# Mutations in a minibinder against a bacterial helix-turn-helix domain protein

The target is a bacterial helix-turn-helix domain protein.

Target sequence: MTAADDHLNALFKALGDSTRRRIIDELSRRSRQSLFEIHTRVLQEYGVDLTRQAFSRHLSALEAAGVLVVEWQGTTKLHSLNTKPLVELRSGWLSKFGENE

Starting binder sequence: MSKKAERFLKSVQTYFNIDDNLEFISDEFKMSEETKEVFKIALELLRKTKTDEEFEKVSSLIIKLINAFDNGASDEEIKKILEDFLQ

Backbone model:
């Protein structure tokens, strides 16, 4: 199994959850959000009714898959979307489907 | 309480698993009883807000408390945030 296959597998696993896709949607609208800010907006927009701890595990999975950029403002952890792996998926493996249709 | 304050209260309740009596239902969060009491006091203040100005002040307090807790502030630091607000 190559490193590229492992990366792709991790990305698909991360995207294979509706809550994580909704988090991605929210972060595509607003960068540099704390855990509470993301949680609140995802709850209000999509009705995702998870506690802090359950929601935090989704953020950790996205970070591990490389789809987040994290920075600290003081001691506050801020999350932004890293679109690079998504763009690479779109322009890479996915790009060959539909070209001859 | 305004619709805005109701939505904010619901968000905090969901985040920390707090019931409508402002009691923490589970102890999944390594949160001391002292810190739980700070949050209960702040949420009681939120329920009593009547104007947008009051809501903005109290919601800002609660956000500051949440960020402090999430980032590892001590019970003493969290208590001081509330004490400073009340003075």
């Amino acid at each position: 199994m190559t490193a590229a296959d492992d990366h792709l597998n991790a990305l698909f696993k991360a995207l294979g959850d509706s809550t994580r896709r909704r988090i991605i949607d929210e972060l595509s609208r607003r960068s540099r959000q704390s855990l509470f800010e993301i949680h609140t907006r995802v709850l209000q927009e999509y009705g995702v009714d998870l506690t802090r701890q359950a929601f935090s595990r989704h953020l950790s999975a996205l970070e591990a898959a490389g789809v987040l950029v994290v920075e600290w403002q003081g001691t506050t952890k801020l999350h932004s979307l890293n679109t690079k792996p998504l763009v690479e998926l779109r322009s890479g493996w996915l790009s060959k489907f539909g070209e001859n249709e | 309480m305004s619709k805005k304050a109701e939505r904010f209260l619901k968000s905090v309740q969901t985040y920390f698993n707090i019931d409508d009596n402002l009691e923490f239902i589970s102890d999944e969060f390594k949160m001391s009883e002292e810190t739980k009491e700070v949050f209960k006091i702040a949420l009681e203040l939120l329920r009593k807000t009547k104007t947008d100005e009051e809501f903005e002040k109290v919601s800002s307090l609660i956000i500051k408390l949440i960020n402090a807790f999430d980032n590892g502030a001590s019970d003493e630091e969290i208590k001081k945030i509330l004490e400073d607000f009340l003075q």

All structures and changes in binding described here are computed predictions, not measurements.

## Binder helices 1 and 3

Trial 1 applies T14V/N67D to the starting design, and predicted binding is stronger. In binder helix 1, V14 lies against target H39, L43 and D49, just as the threonine does, while position 67 in helix 3 only grazes target S34 and T76 with either side chain. Replacing a hydroxyl with a methyl may suit the nonpolar L43, but the trial does not separate the two mutations. Both are carried forward in the running best.

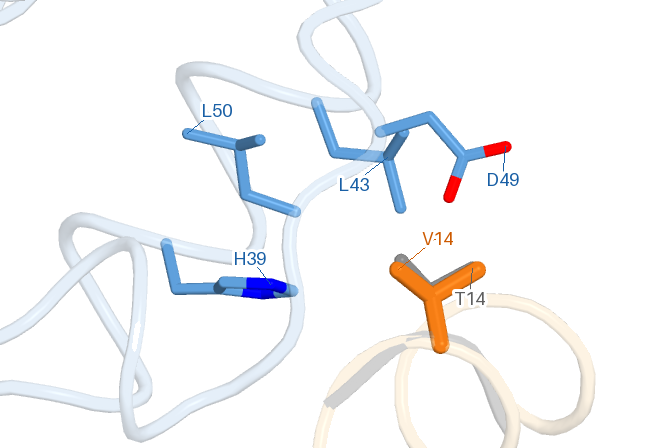
T14V beside target H39, L43, D49 and L50, with the old side chain in gray, the new one in orange and target residues in blue. Only one of the repeated predictions is pictured each time, with dashes for its possible hydrogen bonds; the text goes by what most predictions agree on, which may be fewer bonds.

Trial 2, Y15H/K64R, makes predicted binding much weaker. Binder H15 keeps the tyrosine's contacts with target L35, F36, H39 and R52 and adds a hydrogen bond to H39, but binder V14 loses contact with that residue. Position 64 has no lasting contact before or after, so suspicion falls on the smaller, more polar ring at 15.

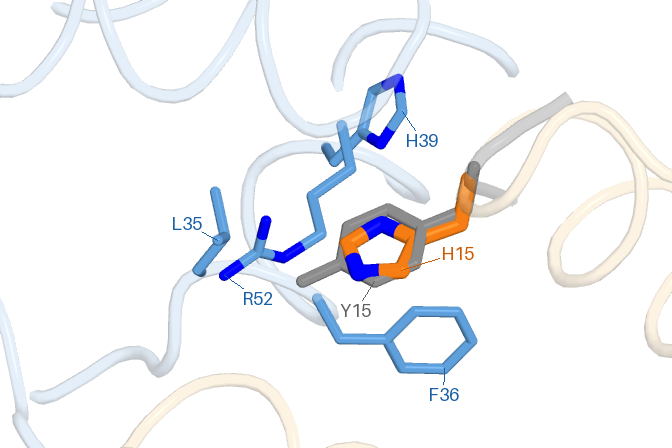
Y15H among target L35, F36, H39 and R52.

In trial 3, R7Y/V14L/D70R gives much weaker predicted binding. The complex cannot be modelled with confidence, so its contacts are unknown. In the running best, binder D70 forms a salt bridge with target R52, and an arginine there would turn attraction into repulsion. The bulkier side chains at 7 and 14 could also contribute.

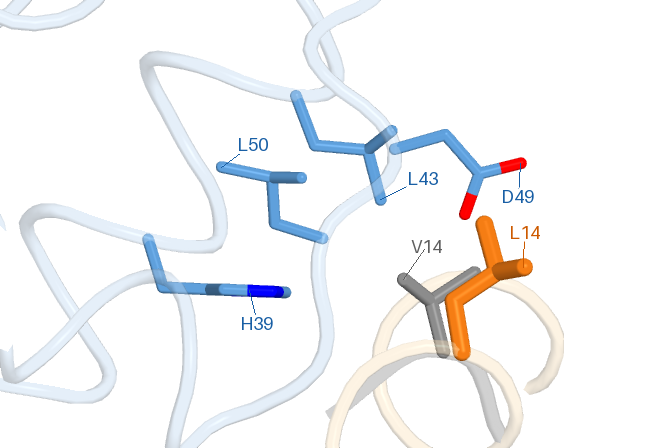
V14L, laid onto the earlier design's pose, with target H39, L43, D49 and L50.

With S26N/E56Q/I63T in trial 4, predicted binding is about the same. Binder positions 26 and 56 do not steadily engage the target. The shorter T63 gives up most of the contact that I63 makes with target F36, while binder D67 gains a hydrogen bond to target S34 and contact with T76. The running best is retained.

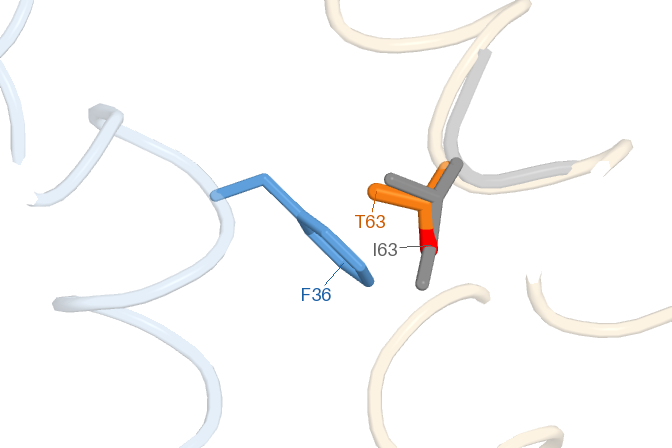
I63T next to target F36.

## Binder position 15 and its surroundings

Trial 5 introduces F8L/Y15S/N71V, and predicted binding is far weaker. No reliable bound structure emerges. The mutations remove two aromatic rings that rest on target F36, along with the amide through which binder N71 hydrogen-bonds to the backbone of target T75 and K77. Any of these losses could matter.

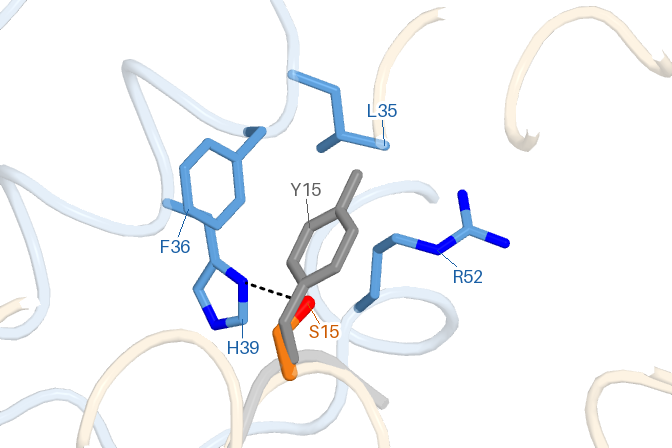
Y15S with target L35, F36, H39 and R52.

Trial 6 tests Y15H alone, which makes predicted binding much weaker. The contacts shift as in trial 2, showing that K64R is not needed for that loss. Binder S11, D70 and N71 gain contacts with target F36, L35 and W72, respectively, yet neither these nor the hydrogen bond from H15 to target H39 compensate. Histidine may fill the site less well than tyrosine in this background.

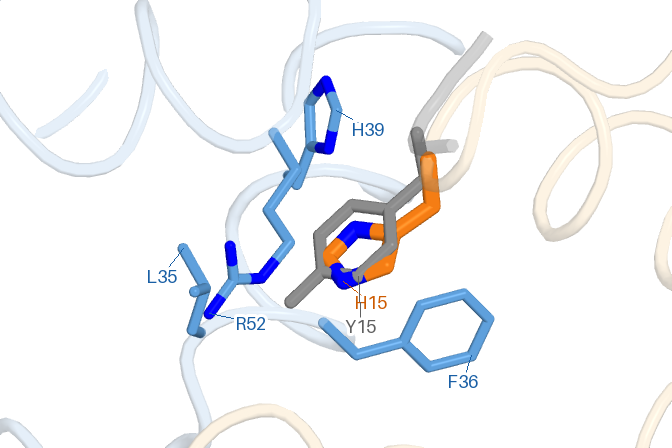
Y15H beside target L35, F36, H39 and R52.

For Y15H/D67N in trial 7, predicted binding is again much weaker than that of the running best. Binder N67 settles against target T76 and H15 bonds to target H39 as before, but binder V14 now loses both H39 and D49. Restoring the neutral amide at 67 does not rescue the histidine.

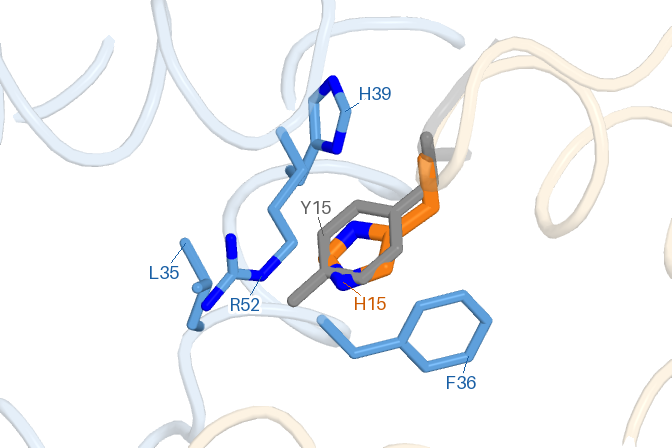
Y15H and the surrounding target residues L35, F36, H39 and R52.

## Around target F36

Trial 8 makes the single mutation I66A, and predicted binding becomes much weaker. Binder A66 still touches target F36, and D67 gains a hydrogen bond to target S34, so the contacts alone do not explain the loss. A methyl group covers less of an aromatic ring than isoleucine does, and it may leave a gap.

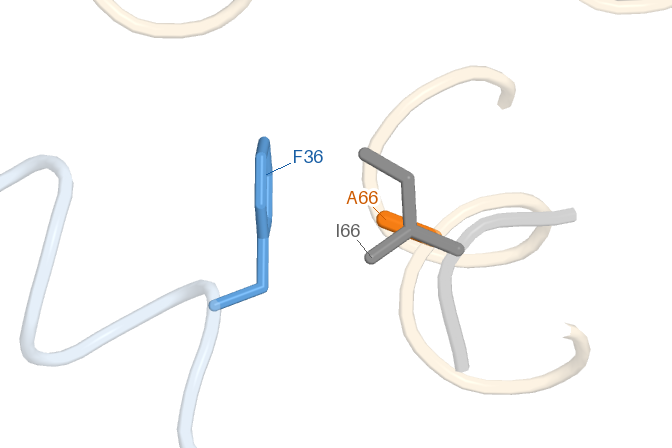
I66A next to target F36.

In trial 9, I63T on its own leaves predicted binding essentially unchanged. As in trial 4, the threonine only brushes target F36, suggesting that the closer contact of isoleucine is dispensable here. The running best still carries only T14V/N67D.

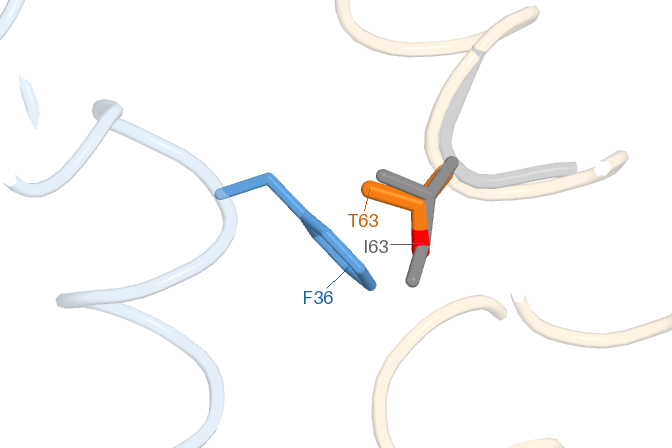
I63T beside target F36.

Trial 10 combines Y15H/I63T/I66A, and predicted binding is stronger. This variant becomes the running best, although two of its mutations are strongly unfavorable alone and the third is neutral. Binder H15 hydrogen-bonds to target H39 but no longer makes the backbone hydrogen bond to R52. Binder T63 touches target F36 and E37, A66 stays on F36, and binder F16 now reaches that ring too. Binder S11 gains target L43 and D67 bonds to target S34, while V14 loses H39 and D49.

A plausible reading is that shrinking three side chains around target F36 together lets the binder seat differently, whereas shrinking only 15 or 66 leaves a poorly filled space. The single mutations are therefore a poor guide to their combination.

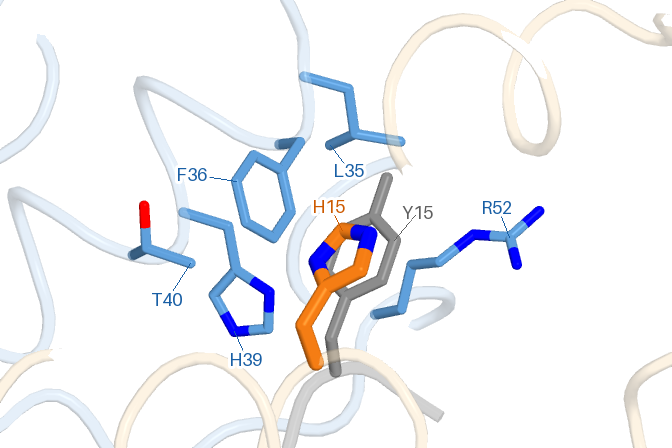
Y15H with target L35, F36, H39, T40 and R52.

H15F/F29L/A66V, in trial 11, weakens predicted binding. Binder F15 recovers the backbone bond to target R52, but its ring cannot make the hydrogen bond to H39, and L29 in a binder loop scarcely reaches R52. V66 still meets target F36, but binder F16 loses that ring and T63 loses target E37. Binder V14 regains target H39 and D49, so the larger residues at 15 and 66 may be pushing the interface back toward its earlier arrangement.

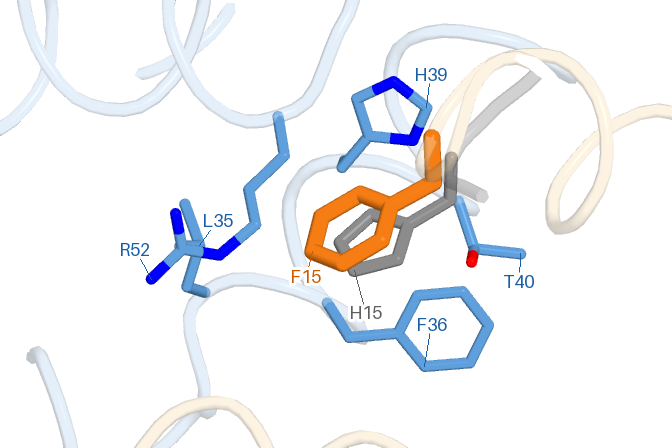
H15F among target L35, F36, H39, T40 and R52.

Trial 12 restores three starting residues through V14T/H15Y/T63I, and predicted binding is far weaker. Binder T14 touches target H39 and D49 as well as L43, Y15 hydrogen-bonds to target R52 instead of H39, and I63 keeps the threonine's partners. Binder F16 loses target F36, and N71 loses its bond to the target K77 backbone. As in trial 8, A66 appears poorly matched with Y15 and I63.

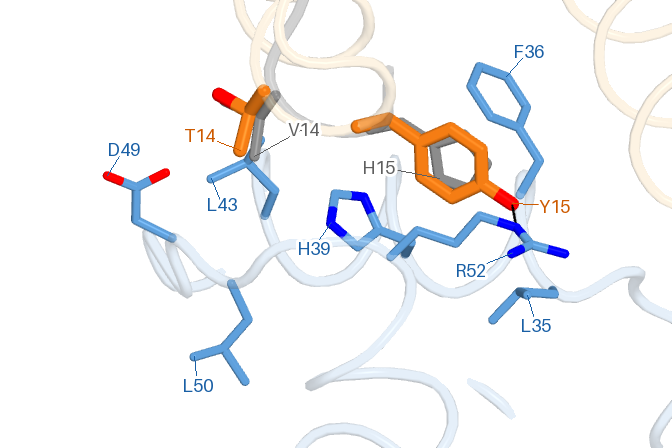
H15Y and V14T with target L35, F36, H39, L43, D49, L50 and R52.

## Target S34, E37 and H39 and the binder surface

Trial 13, H15E/E28N/D67Y, yields much weaker predicted binding. The binder cannot be placed with confidence. Glutamate at 15 would put a charge against the nonpolar target L35 and F36, and tyrosine at 67 would bring a large ring to where aspartate bonds to target S34. Binder E28 has only a marginal contact with target Q53 to lose, though the individual effects are unresolved.

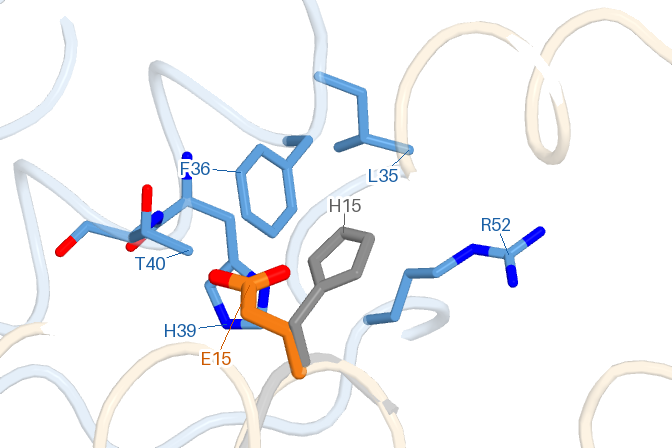
H15E, laid onto the earlier design's pose, with target L35, F36, H39, T40 and R52.

After Q13K in trial 14, predicted binding stays about level. Although position 13 lies in binder helix 1, neither side chain makes a persistent target contact, which probably explains the tolerance. Binder D67 picks up a contact with target T76 without evident benefit, and the mutation is not kept.

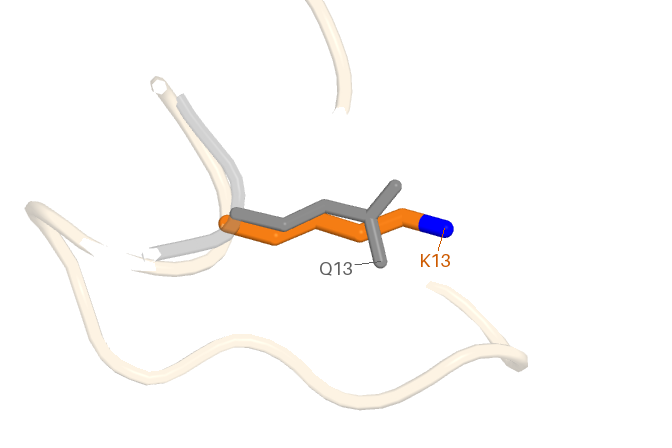
Q13K, with no target residue near enough to be drawn.

Trial 15 makes D67N alone and strengthens predicted binding. Binder D67 hydrogen-bonds to target S34 but sits near the negatively charged target E37. Asparagine keeps that bond, rests against target T76 and carries no charge, so relief of repulsion is a likely cause. N67 joins the running best. This hints that T14V supplied the gain in trial 1, although the backgrounds differ.

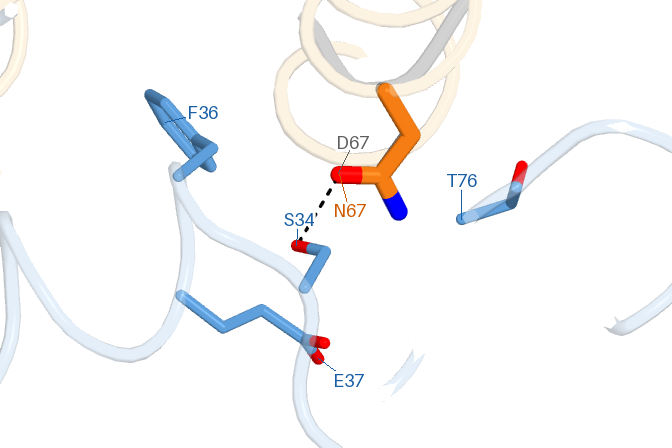
D67N beside target S34, F36, E37 and T76.

## Contacts with target R52 and F36

In trial 16, R7K/H15Y/F29L leads to weaker predicted binding. Binder K7, like the arginine, only skims target Q44. Y15 exchanges the hydrogen bond to target H39 for one to R52, while L29 loses most of the phenylalanine's contact with R52, and binder S11 no longer packs against target L43 and Q44. An aromatic face can stack on arginine in a way leucine cannot, but here, as in trial 11, F29L is confounded with the loss of H15.

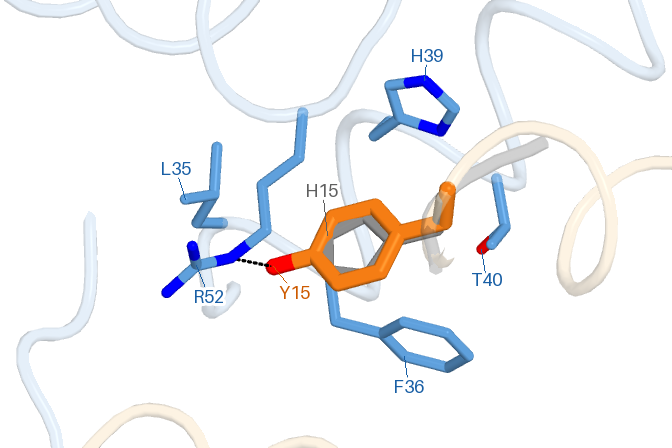
H15Y among target L35, F36, H39, T40 and R52.

With R7K/A66L in trial 17, predicted binding is much weaker, and no dependable model of the complex results. Since K7 is compatible with a bound model in trial 16, leucine at 66 is the likelier cause. It may crowd target F36 in an interface that has closed around alanine.

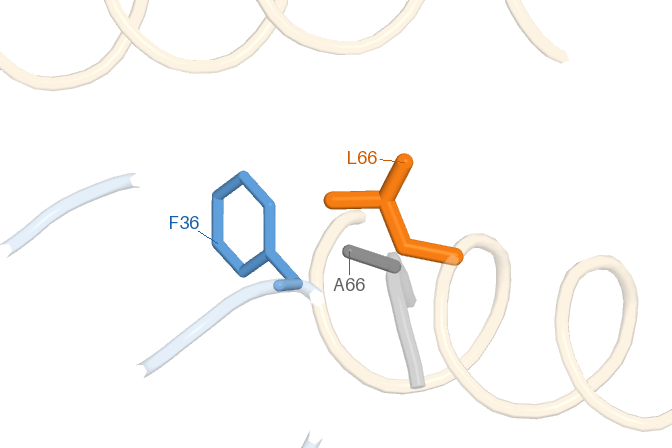
A66L next to target F36.

## The whole interface

The best design overall comes from trial 15. It differs from the start by T14V/Y15H/I63T/I66A, with position 67 back at asparagine. Its predicted binding is much stronger than that of the starting design, and its interface is modelled with confidence.

Final binder sequence: MSKKAERFLKSVQVHFNIDDNLEFISDEFKMSEETKEVFKIALELLRKTKTDEEFEKVSSLITKLANAFDNGASDEEIKKILEDFLQ

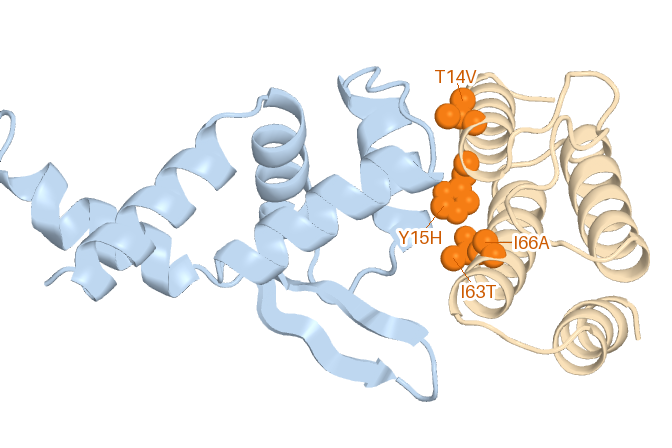
The final complex, with the target in pale blue, the binder in pale orange and the side chains that differ from the start as orange spheres.

The predictions favor a binder that closely surrounds target F36, using F8, V12, H15 and F16 from helix 1 and T63 and A66 from helix 3. Positions 15, 63 and 66 are best treated as a set: a histidine that hydrogen-bonds to target H39 is favored with small residues at 63 and 66, whereas tyrosine does better when both are isoleucine.

Around this center, the favored design has a small nonpolar V14 against target L43, a hydroxyl at S11 bonding to target Q44, and a neutral amide at 67 bonding to target S34. Binder F29 and D70 offer target R52 an aromatic ring and a negative charge, and N71 bonds to the target K77 backbone, although positions 11, 14, 29, 70 and 71 are never tested alone. The predictions argue against a negative charge near target E37 and against shrinking 15 or 66 in isolation. Less directly, from combined mutations, they disfavor serine or glutamate at 15, a positive charge at 70, and added bulk at 66 once H15 and T63 are in place.